Design review of a minibinder against Malassezia Cx9C motif-containing protein 4

The target is the mitochondrial Cx9C motif-containing protein 4 from Malassezia, or possibly one domain of it.

Target sequence: MAVDPANPCQPHACDIQACIQRNQFQQERCEHLVKKLYACCAAFYEKHGRDTECVSCPKPEAVDRKRAAWGDSH

Starting binder sequence: SITFLKERPEPSPSDRMRIFQLGDRPVLVDLMSDPGDEEAIVFIDLVLKSGELEEKGALWLDKKDVTNDRLVDLIRKYVQ

A model of the two together, with the target as the first chain:
């Protein structure tokens, strides 16, 4: 229970941070975790509204654009 | 006090890092983004005496806001 309720996607950001450290800061080896963060952020904005700030999340427009680029239908 | 020390060479986009000094301990700030994105995720790690990294923060920022002055403020918030 180390997750701040106002920042529910923080664990996903922490996972990326740990993955990057293990892989000598090579972000391409951690892309699957980045996708998980984006999915969490999409759900966050759906639940709380697109005008809500989340420090662990990109802006809603960026989330939409990136998920569309990955072929996500949600 | 927190001072900027150097930026590591960039052998690939994911290896770019800025190094700051907090007292007698280094702080690593790494930025991760895709080309063309307006935002980057910023990782802040404190280097322990053992040489291990302690994760202090991970947050999204607009790339235009990733300045040494802004990073000093973030280090102060997340590490101190």
């Amino acid at each position: 229970m180390a997750v701040d309720p106002a920042n529910p996607c923080q664990p996903h950001a922490c996972d990326i941070q740990a993955c990057i450290q293990r892989n000598q800061f090579q972000q391409e080896r951690c892309e699957h975790l980045v996708k998980k963060l984006y999915a969490c952020c999409a759900a966050f904005y759906e639940k709380h509204g697109r005008d809500t700030e989340c420090v662990s999340c990109p802006k809603p427009e960026a989330v939409d654009r990136k998920r569309a680029a990955w072929g996500d239908s949600h | 006090s927190i001072t900027f020390l150097k930026e590591r060479p960039e052998p690939s986009p994911s290896d770019r890092m800025r190094i700051f000094q907090l007292g007698d301990r280094p702080v690593l700030v790494d930025l991760m983004s895709d080309p063309g994105d307006e935002e980057a995720i910023v990782f802040i790690d404190l280097v322990l005496k053992s040489g291990e990294l302690e994760e202090k923060g991970a947050l999204w920022l607009d790339k235009k806001d990733v300045t040494n002055d802004r990073l000093v403020d973030l280090i102060r918030k997340y590490v101190q």

All structures and effects on binding described here are computed rather than measured, and each outcome reflects how a structure prediction model judges the interface.

Round 1 changes the binder's D to A at position 37, and predicted binding is essentially unchanged. In the starting design, which is the first parent, this loop aspartate forms a salt bridge with target K66. Alanine makes no lasting contact with the target, so the bridge appears dispensable. The edit is not carried forward.

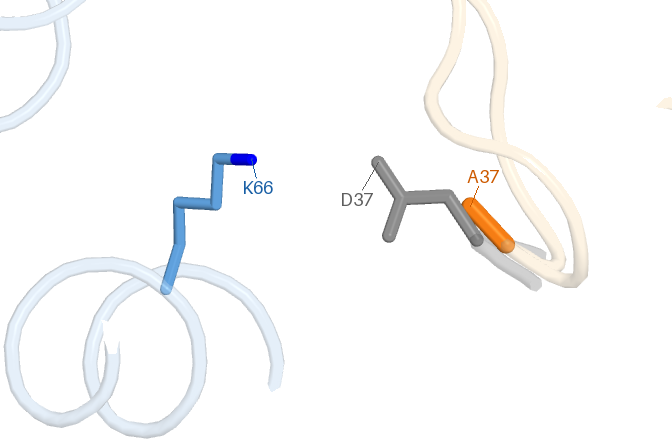
D to A at position 37 beside target K66, with the old side chain in gray, the new one in orange and the target in blue. Here and below, any dashes link polar atoms that lie close in one sampled model; the text follows the consensus of the predictions, so the two can differ.

Round 2 tries D to N at position 15, which comes out level with the parent in the prediction. The loop aspartate only grazes target F25, while the neutral asparagine rests against target Q27. That contact brings no evident benefit, and the parent stays.

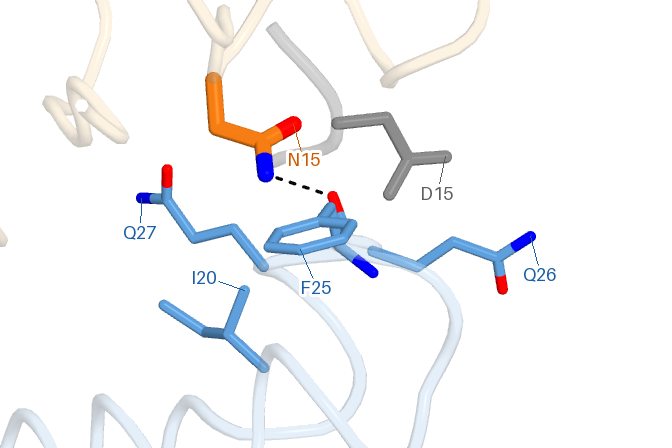
D to N at position 15 with target I20, F25, Q26 and Q27, the old binder overlaid on the new pose.

In round 3, S to T at position 14 is neither favored nor disfavored by the calculation. Serine brushes target Q27 from the same loop, and threonine has no consistent partner. So marginal a contact seems to matter little, and the edit is dropped.

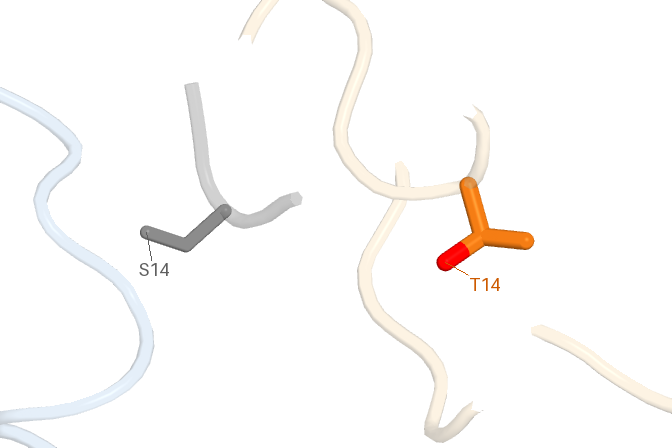
S to T at position 14, the old binder overlaid on the new pose, with no target residue near enough to draw.

Round 4 changes E to K at position 39 and is predicted to diminish binding greatly. The glutamate, on the binder's third strand, lies against target P58 and K59 and hydrogen bonds to the K59 backbone. With lysine, the model cannot place the binder reliably. A likely reason is repulsion between the new positive charge and target K59. The parent keeps its glutamate.

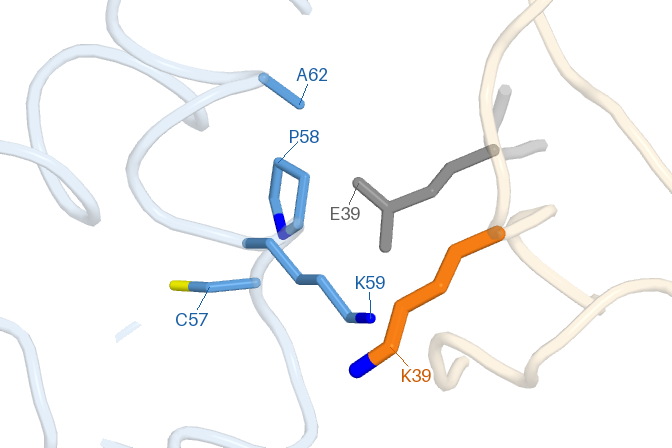
E to K at position 39, with target C57, P58, K59 and A62.

Round 5 changes E to M at position 39, and the variant is predicted to bind about as well as the parent. Methionine gives up the hydrogen bond but still lies along target P58 and K59 and reaches A62, while binder E38 gains a salt bridge to target R65. A long neutral side chain can apparently serve here, which suggests that lysine's problem is its positive charge more than the loss of the acid. The edit is not adopted.

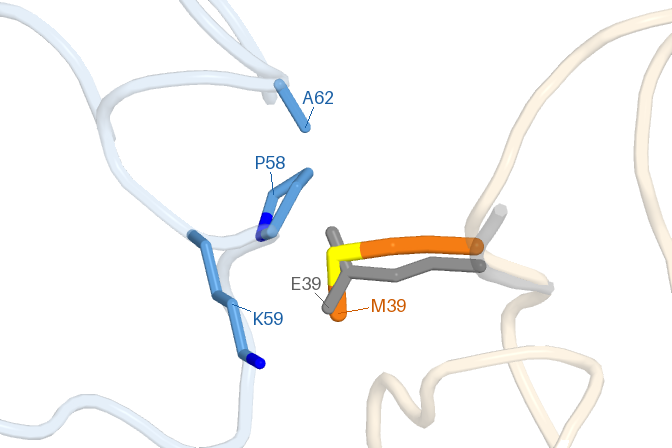
E to M at position 39, with target P58, K59 and A62.

In round 6, G to H at position 57 comes out behind in the prediction. The glycine, on the binder's fourth strand, hydrogen bonds through its backbone to target Q17, whereas histidine holds no stable contact. The lost bond may contribute, but the strand may also need glycine's small size or backbone freedom to sit close to the target. Glycine stays.

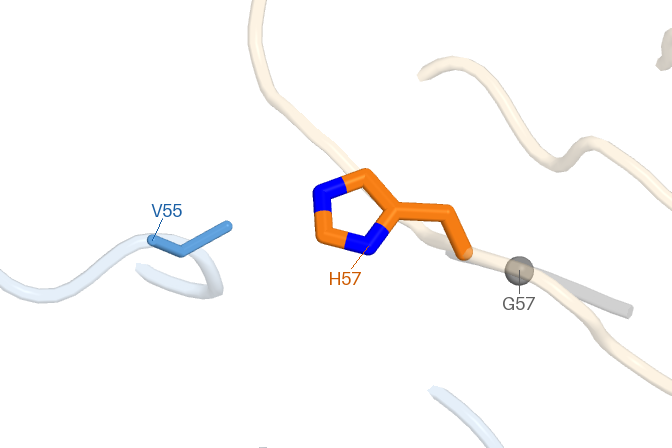
G to H at position 57, with target V55.

Round 7 changes M to Y at position 32, with little effect on predicted binding. From the binder's second strand, methionine reaches target I16, I20, Q27 and V34, a largely hydrophobic helical surface. Tyrosine keeps only Q27 and V34, yet its ring presumably supplies enough bulk. The bond from binder G57 to target Q17 also disappears, so losing that bond is unlikely to explain round 6 by itself. The parent is retained.

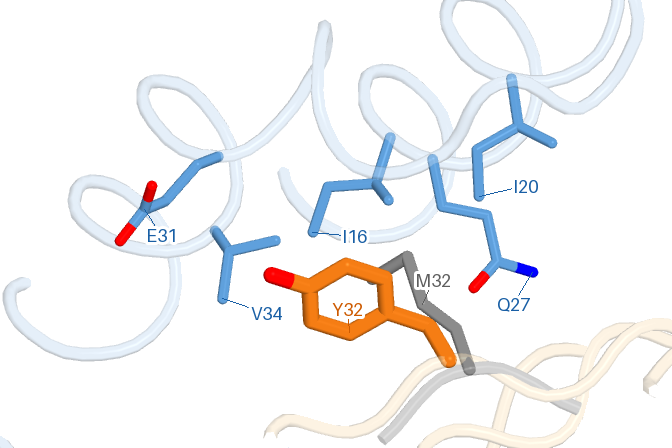
M to Y at position 32, with target I16, I20, Q27, E31 and V34.

Round 8, M to A at position 32, is disfavored by the calculation. No trustworthy arrangement of the complex emerges, and a methyl group is probably too short to reach target I16, I20 and V34. Taken with the tyrosine result, this suggests that the position needs a large side chain but allows some variety of shape. Methionine is kept.

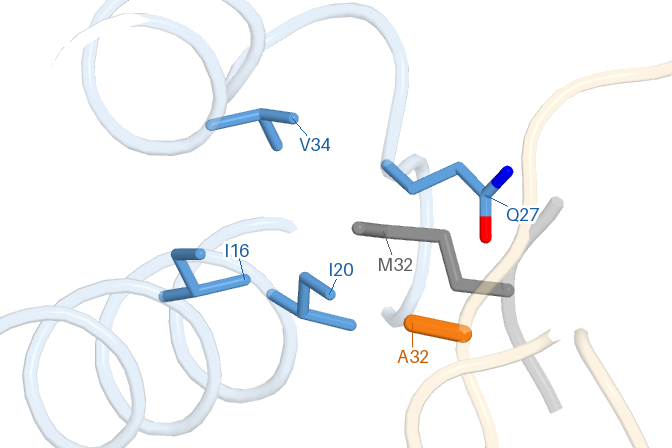
M to A at position 32, with target I16, I20, Q27 and V34.

Round 9 changes F to Q at position 43, giving a variant predicted to bind far worse. The parent's phenylalanine extends from the third strand onto the target helix at I16, Q17 and I20, sharing the two isoleucines with binder M32. With glutamine, the binder's placement becomes uncertain. A flexible polar amide is plausibly a poor substitute for an aromatic ring over this nonpolar patch, and the edit is discarded.

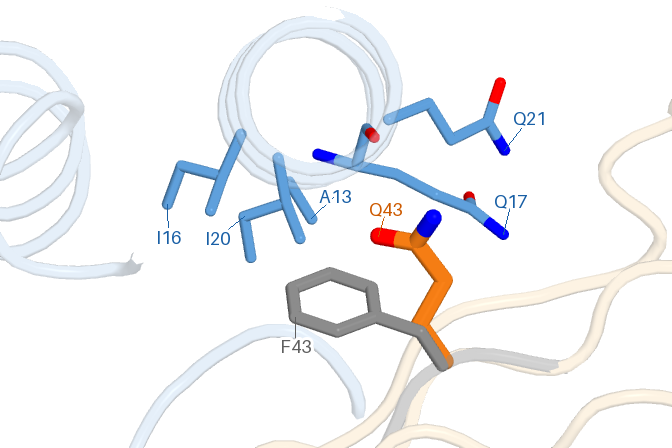
F to Q at position 43 with target A13, I16, Q17, I20 and Q21, the variant overlaid on the parent's pose.

In round 10, I to T at position 41 comes out far behind in the prediction. This third-strand isoleucine makes only glancing contact with target A13 and L37, yet the threonine variant has no dependable docked structure. Such light contacts do not explain so large a loss. One possibility is that threonine leaves a gap and puts a hydroxyl group in hydrophobic surroundings. The parent stands.

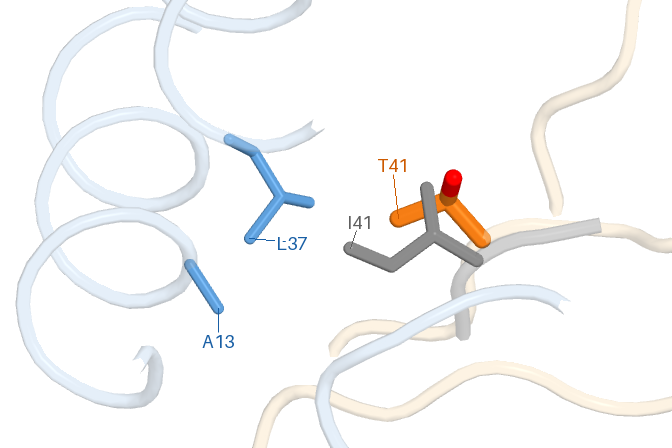
I to T at position 41 with target A13 and L37, the variant overlaid on the parent's pose.

Round 11 changes D to K at position 37 and is strongly disfavored by the calculation. Where aspartate pairs with target K66, lysine leaves the model unsure how the proteins meet. Since alanine is tolerated here, the missing salt bridge is an unlikely cause, and placing a positive charge near target K66 is the more plausible one. The edit is set aside.

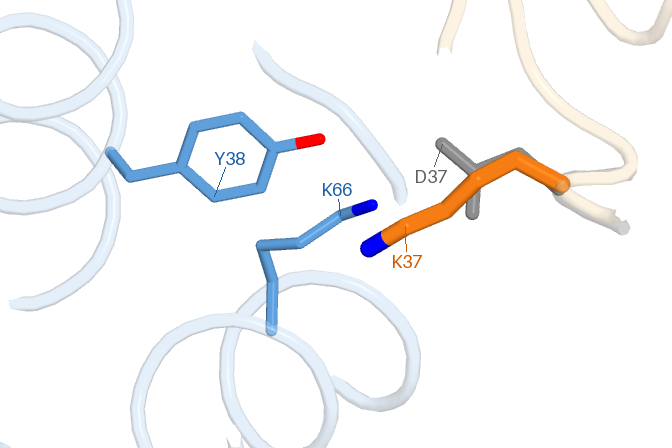
D to K at position 37 with target Y38 and K66, the variant overlaid on the parent's pose.

Round 12 tries E to D at position 55, and the prediction is roughly a tie. Both acids lean on target Q17 from the fourth strand, and the shorter aspartate adds a hydrogen bond to target Q21. Such a bond may gain little because both partners could otherwise bond to water. The parent is unchanged.

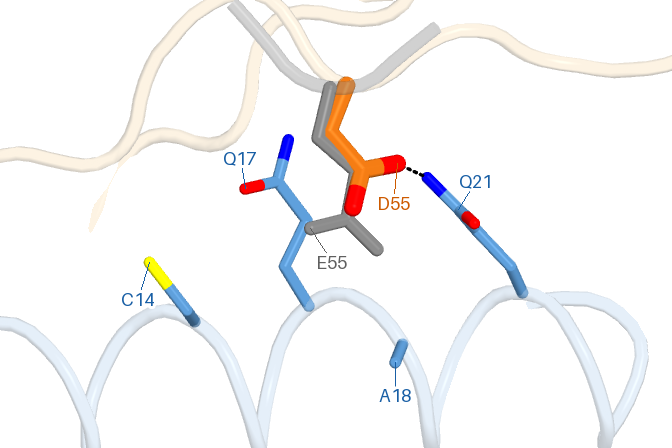
E to D at position 55, with target C14, Q17, A18 and Q21.

In round 13, D to T at position 15 leaves predicted binding about where it is. Threonine trades the aspartate's faint touch on target F25 for a hydrogen bond to target Q27. As with asparagine, reaching Q27 from this loop position seems to add little, and the edit is not kept.

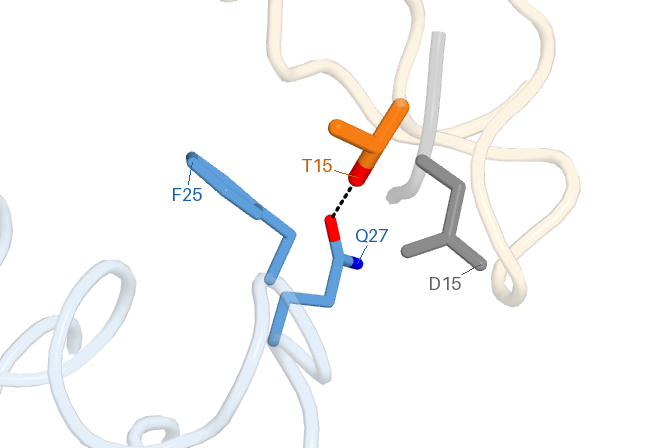
D to T at position 15 with target F25 and Q27, the old binder overlaid on the new pose.

Round 14 changes D to A at position 34 and is predicted to diminish binding. This loop aspartate forms a salt bridge with target K66, and the alanine variant cannot be positioned with confidence. Binder D37 pairs with the same lysine but tolerates alanine, so D34 appears to be the more important partner. It stays in place.

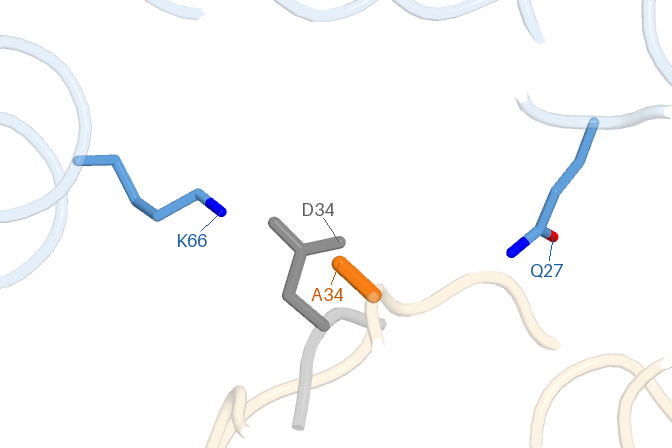
D to A at position 34, with target Q27 and K66.

Round 15, L to M at position 59, comes out even in the prediction. Leucine on the fourth strand sits against target V55, which methionine only skims. Snug side-chain packing therefore seems optional at this spot. The parent keeps its leucine.

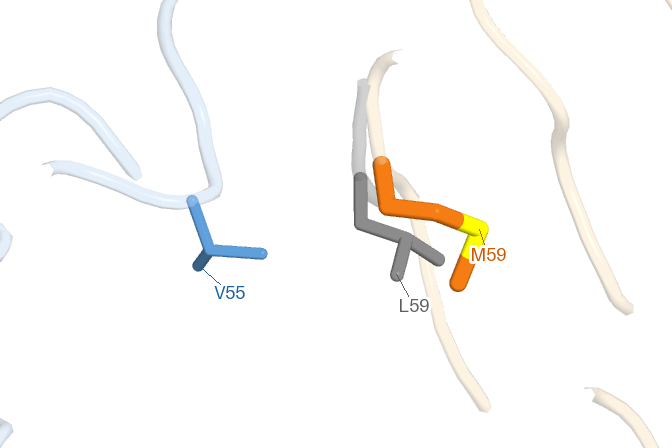
L to M at position 59, with target V55.

Round 16 changes I to M at position 41 and is predicted to boost binding. Methionine settles against target A13 and L37, which isoleucine hardly reaches. Its longer, unbranched side chain probably fills hydrophobic space at the interface, a reading that also fits the large predicted loss with small, polar threonine. The salt bridge from binder D37 to target K66 is lost, consistent with its minor role in round 1. This variant becomes the parent.

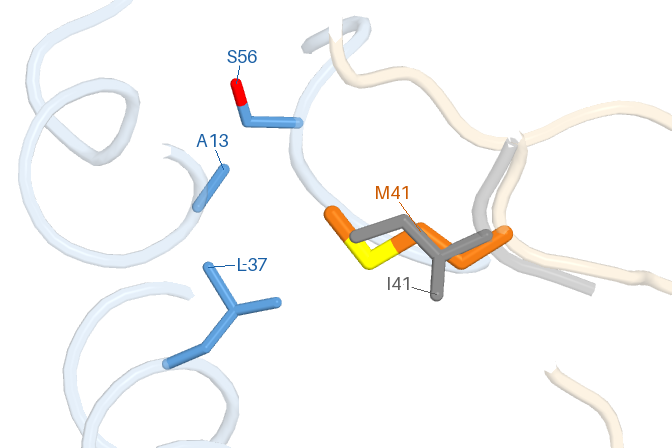
I to M at position 41, with target A13, L37 and S56.

In round 17, S to E at position 14 is predicted to bind much like the new parent. Neither residue holds a contact with the target, although other contacts shift. Binder R16 gains a hydrogen bond to the backbone of target F25, binder L28 meets F25, and binder M32 meets target I16. Meanwhile, hydrogen bonds from binder D30 and L31 to target Q27, and from binder E55 to target A18, disappear. These changes may offset one another, and the edit is not carried forward.

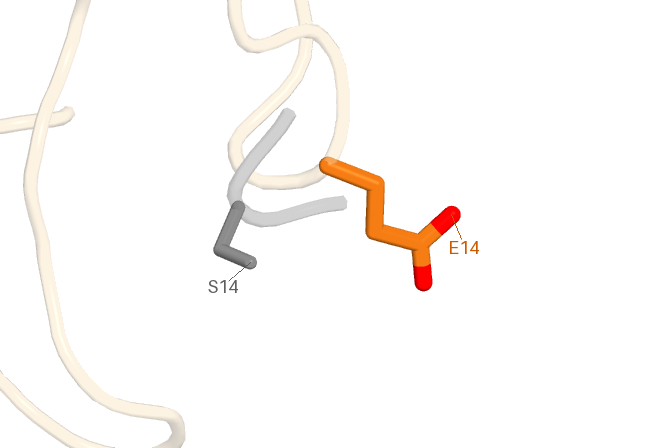
S to E at position 14, the old binder overlaid on the new pose, with no target residue within drawing range.

Round 18 changes A to L at position 58 and is disfavored by the calculation. Both residues contact target A13 from the fourth strand. With leucine, however, binder I44 loses its backbone hydrogen bond to target Q17, and binder E55 loses its bond and packing with target A18, even as binder D37 regains its bridge to target K66. The extra bulk may push the strands away from the target helix. Alanine is retained.

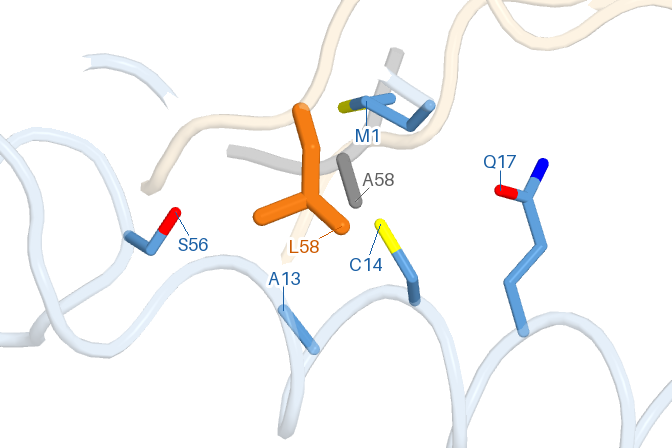
A to L at position 58, with target M1, A13, C14, Q17 and S56.

Round 19 changes D to W at position 45 and comes out far ahead in the prediction. The third-strand aspartate hydrogen bonds to target Q17 and Q21. Tryptophan still bonds to Q21 and spreads its ring across target Q17, I20, Q21 and F25. Binder R16 gains a bond to the backbone of target F25 and contact with Q27, binder L28 meets target F25, and binder E55 loses its bond to target A18. Similar shifts accompany no net gain in round 17, so the broad nonpolar surface of the indole is the likelier source of the improvement. The edit is kept.

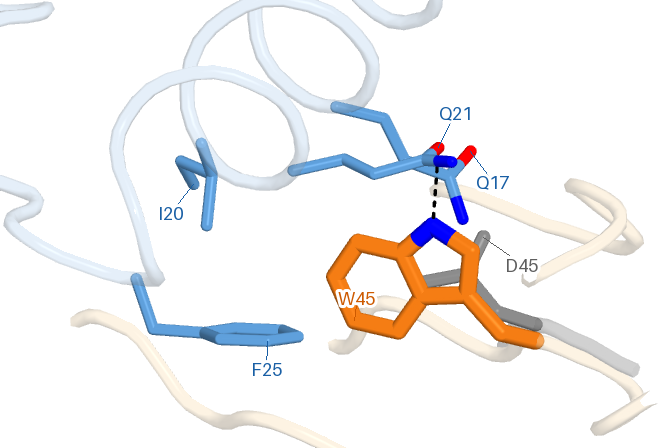
D to W at position 45, with target Q17, I20, Q21 and F25.

The best design overall combines I to M at position 41 with D to W at position 45. It is predicted to bind far better than the starting design, and its interface is modelled with confidence.

Final binder sequence: SITFLKERPEPSPSDRMRIFQLGDRPVLVDLMSDPGDEEAMVFIWLVLKSGELEEKGALWLDKKDVTNDRLVDLIRKYVQ

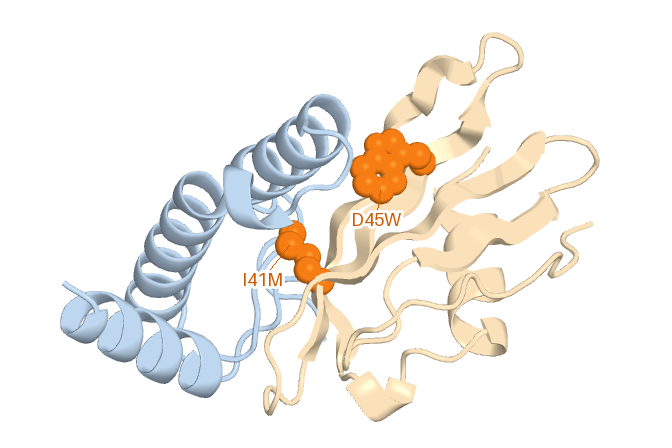
The whole final complex, with the target in pale blue, the binder in pale orange and the changed side chains, M41 and W45, as orange spheres.

Against this target, the predictions favor a row of large hydrophobic side chains on the binder's third strand: M41 against target A13, I16 and L37, F43 against target I16, Q17 and I20, and W45 reaching target I20, Q21 and F25. Binder position 32 also calls for bulk, with methionine or tyrosine serving about equally. Binder W60 lies against target L37, Y38 and S56 through P58, and binder D62 pairs with target K59, but neither is edited, so their importance is untested.

Near the target's lysines, the predictions favor keeping the acid at binder position 34, while position 37 accepts aspartate or alanine and position 39 accepts glutamate or methionine. They are indifferent to the edits tried at binder positions 14, 15, 55 and 59, even those that add a hydrogen bond. They argue against lysine at 37 or 39, polar replacements at 41 or 43, a very small side chain at 32, and added bulk at 57 or 58, where glycine and alanine are preferred.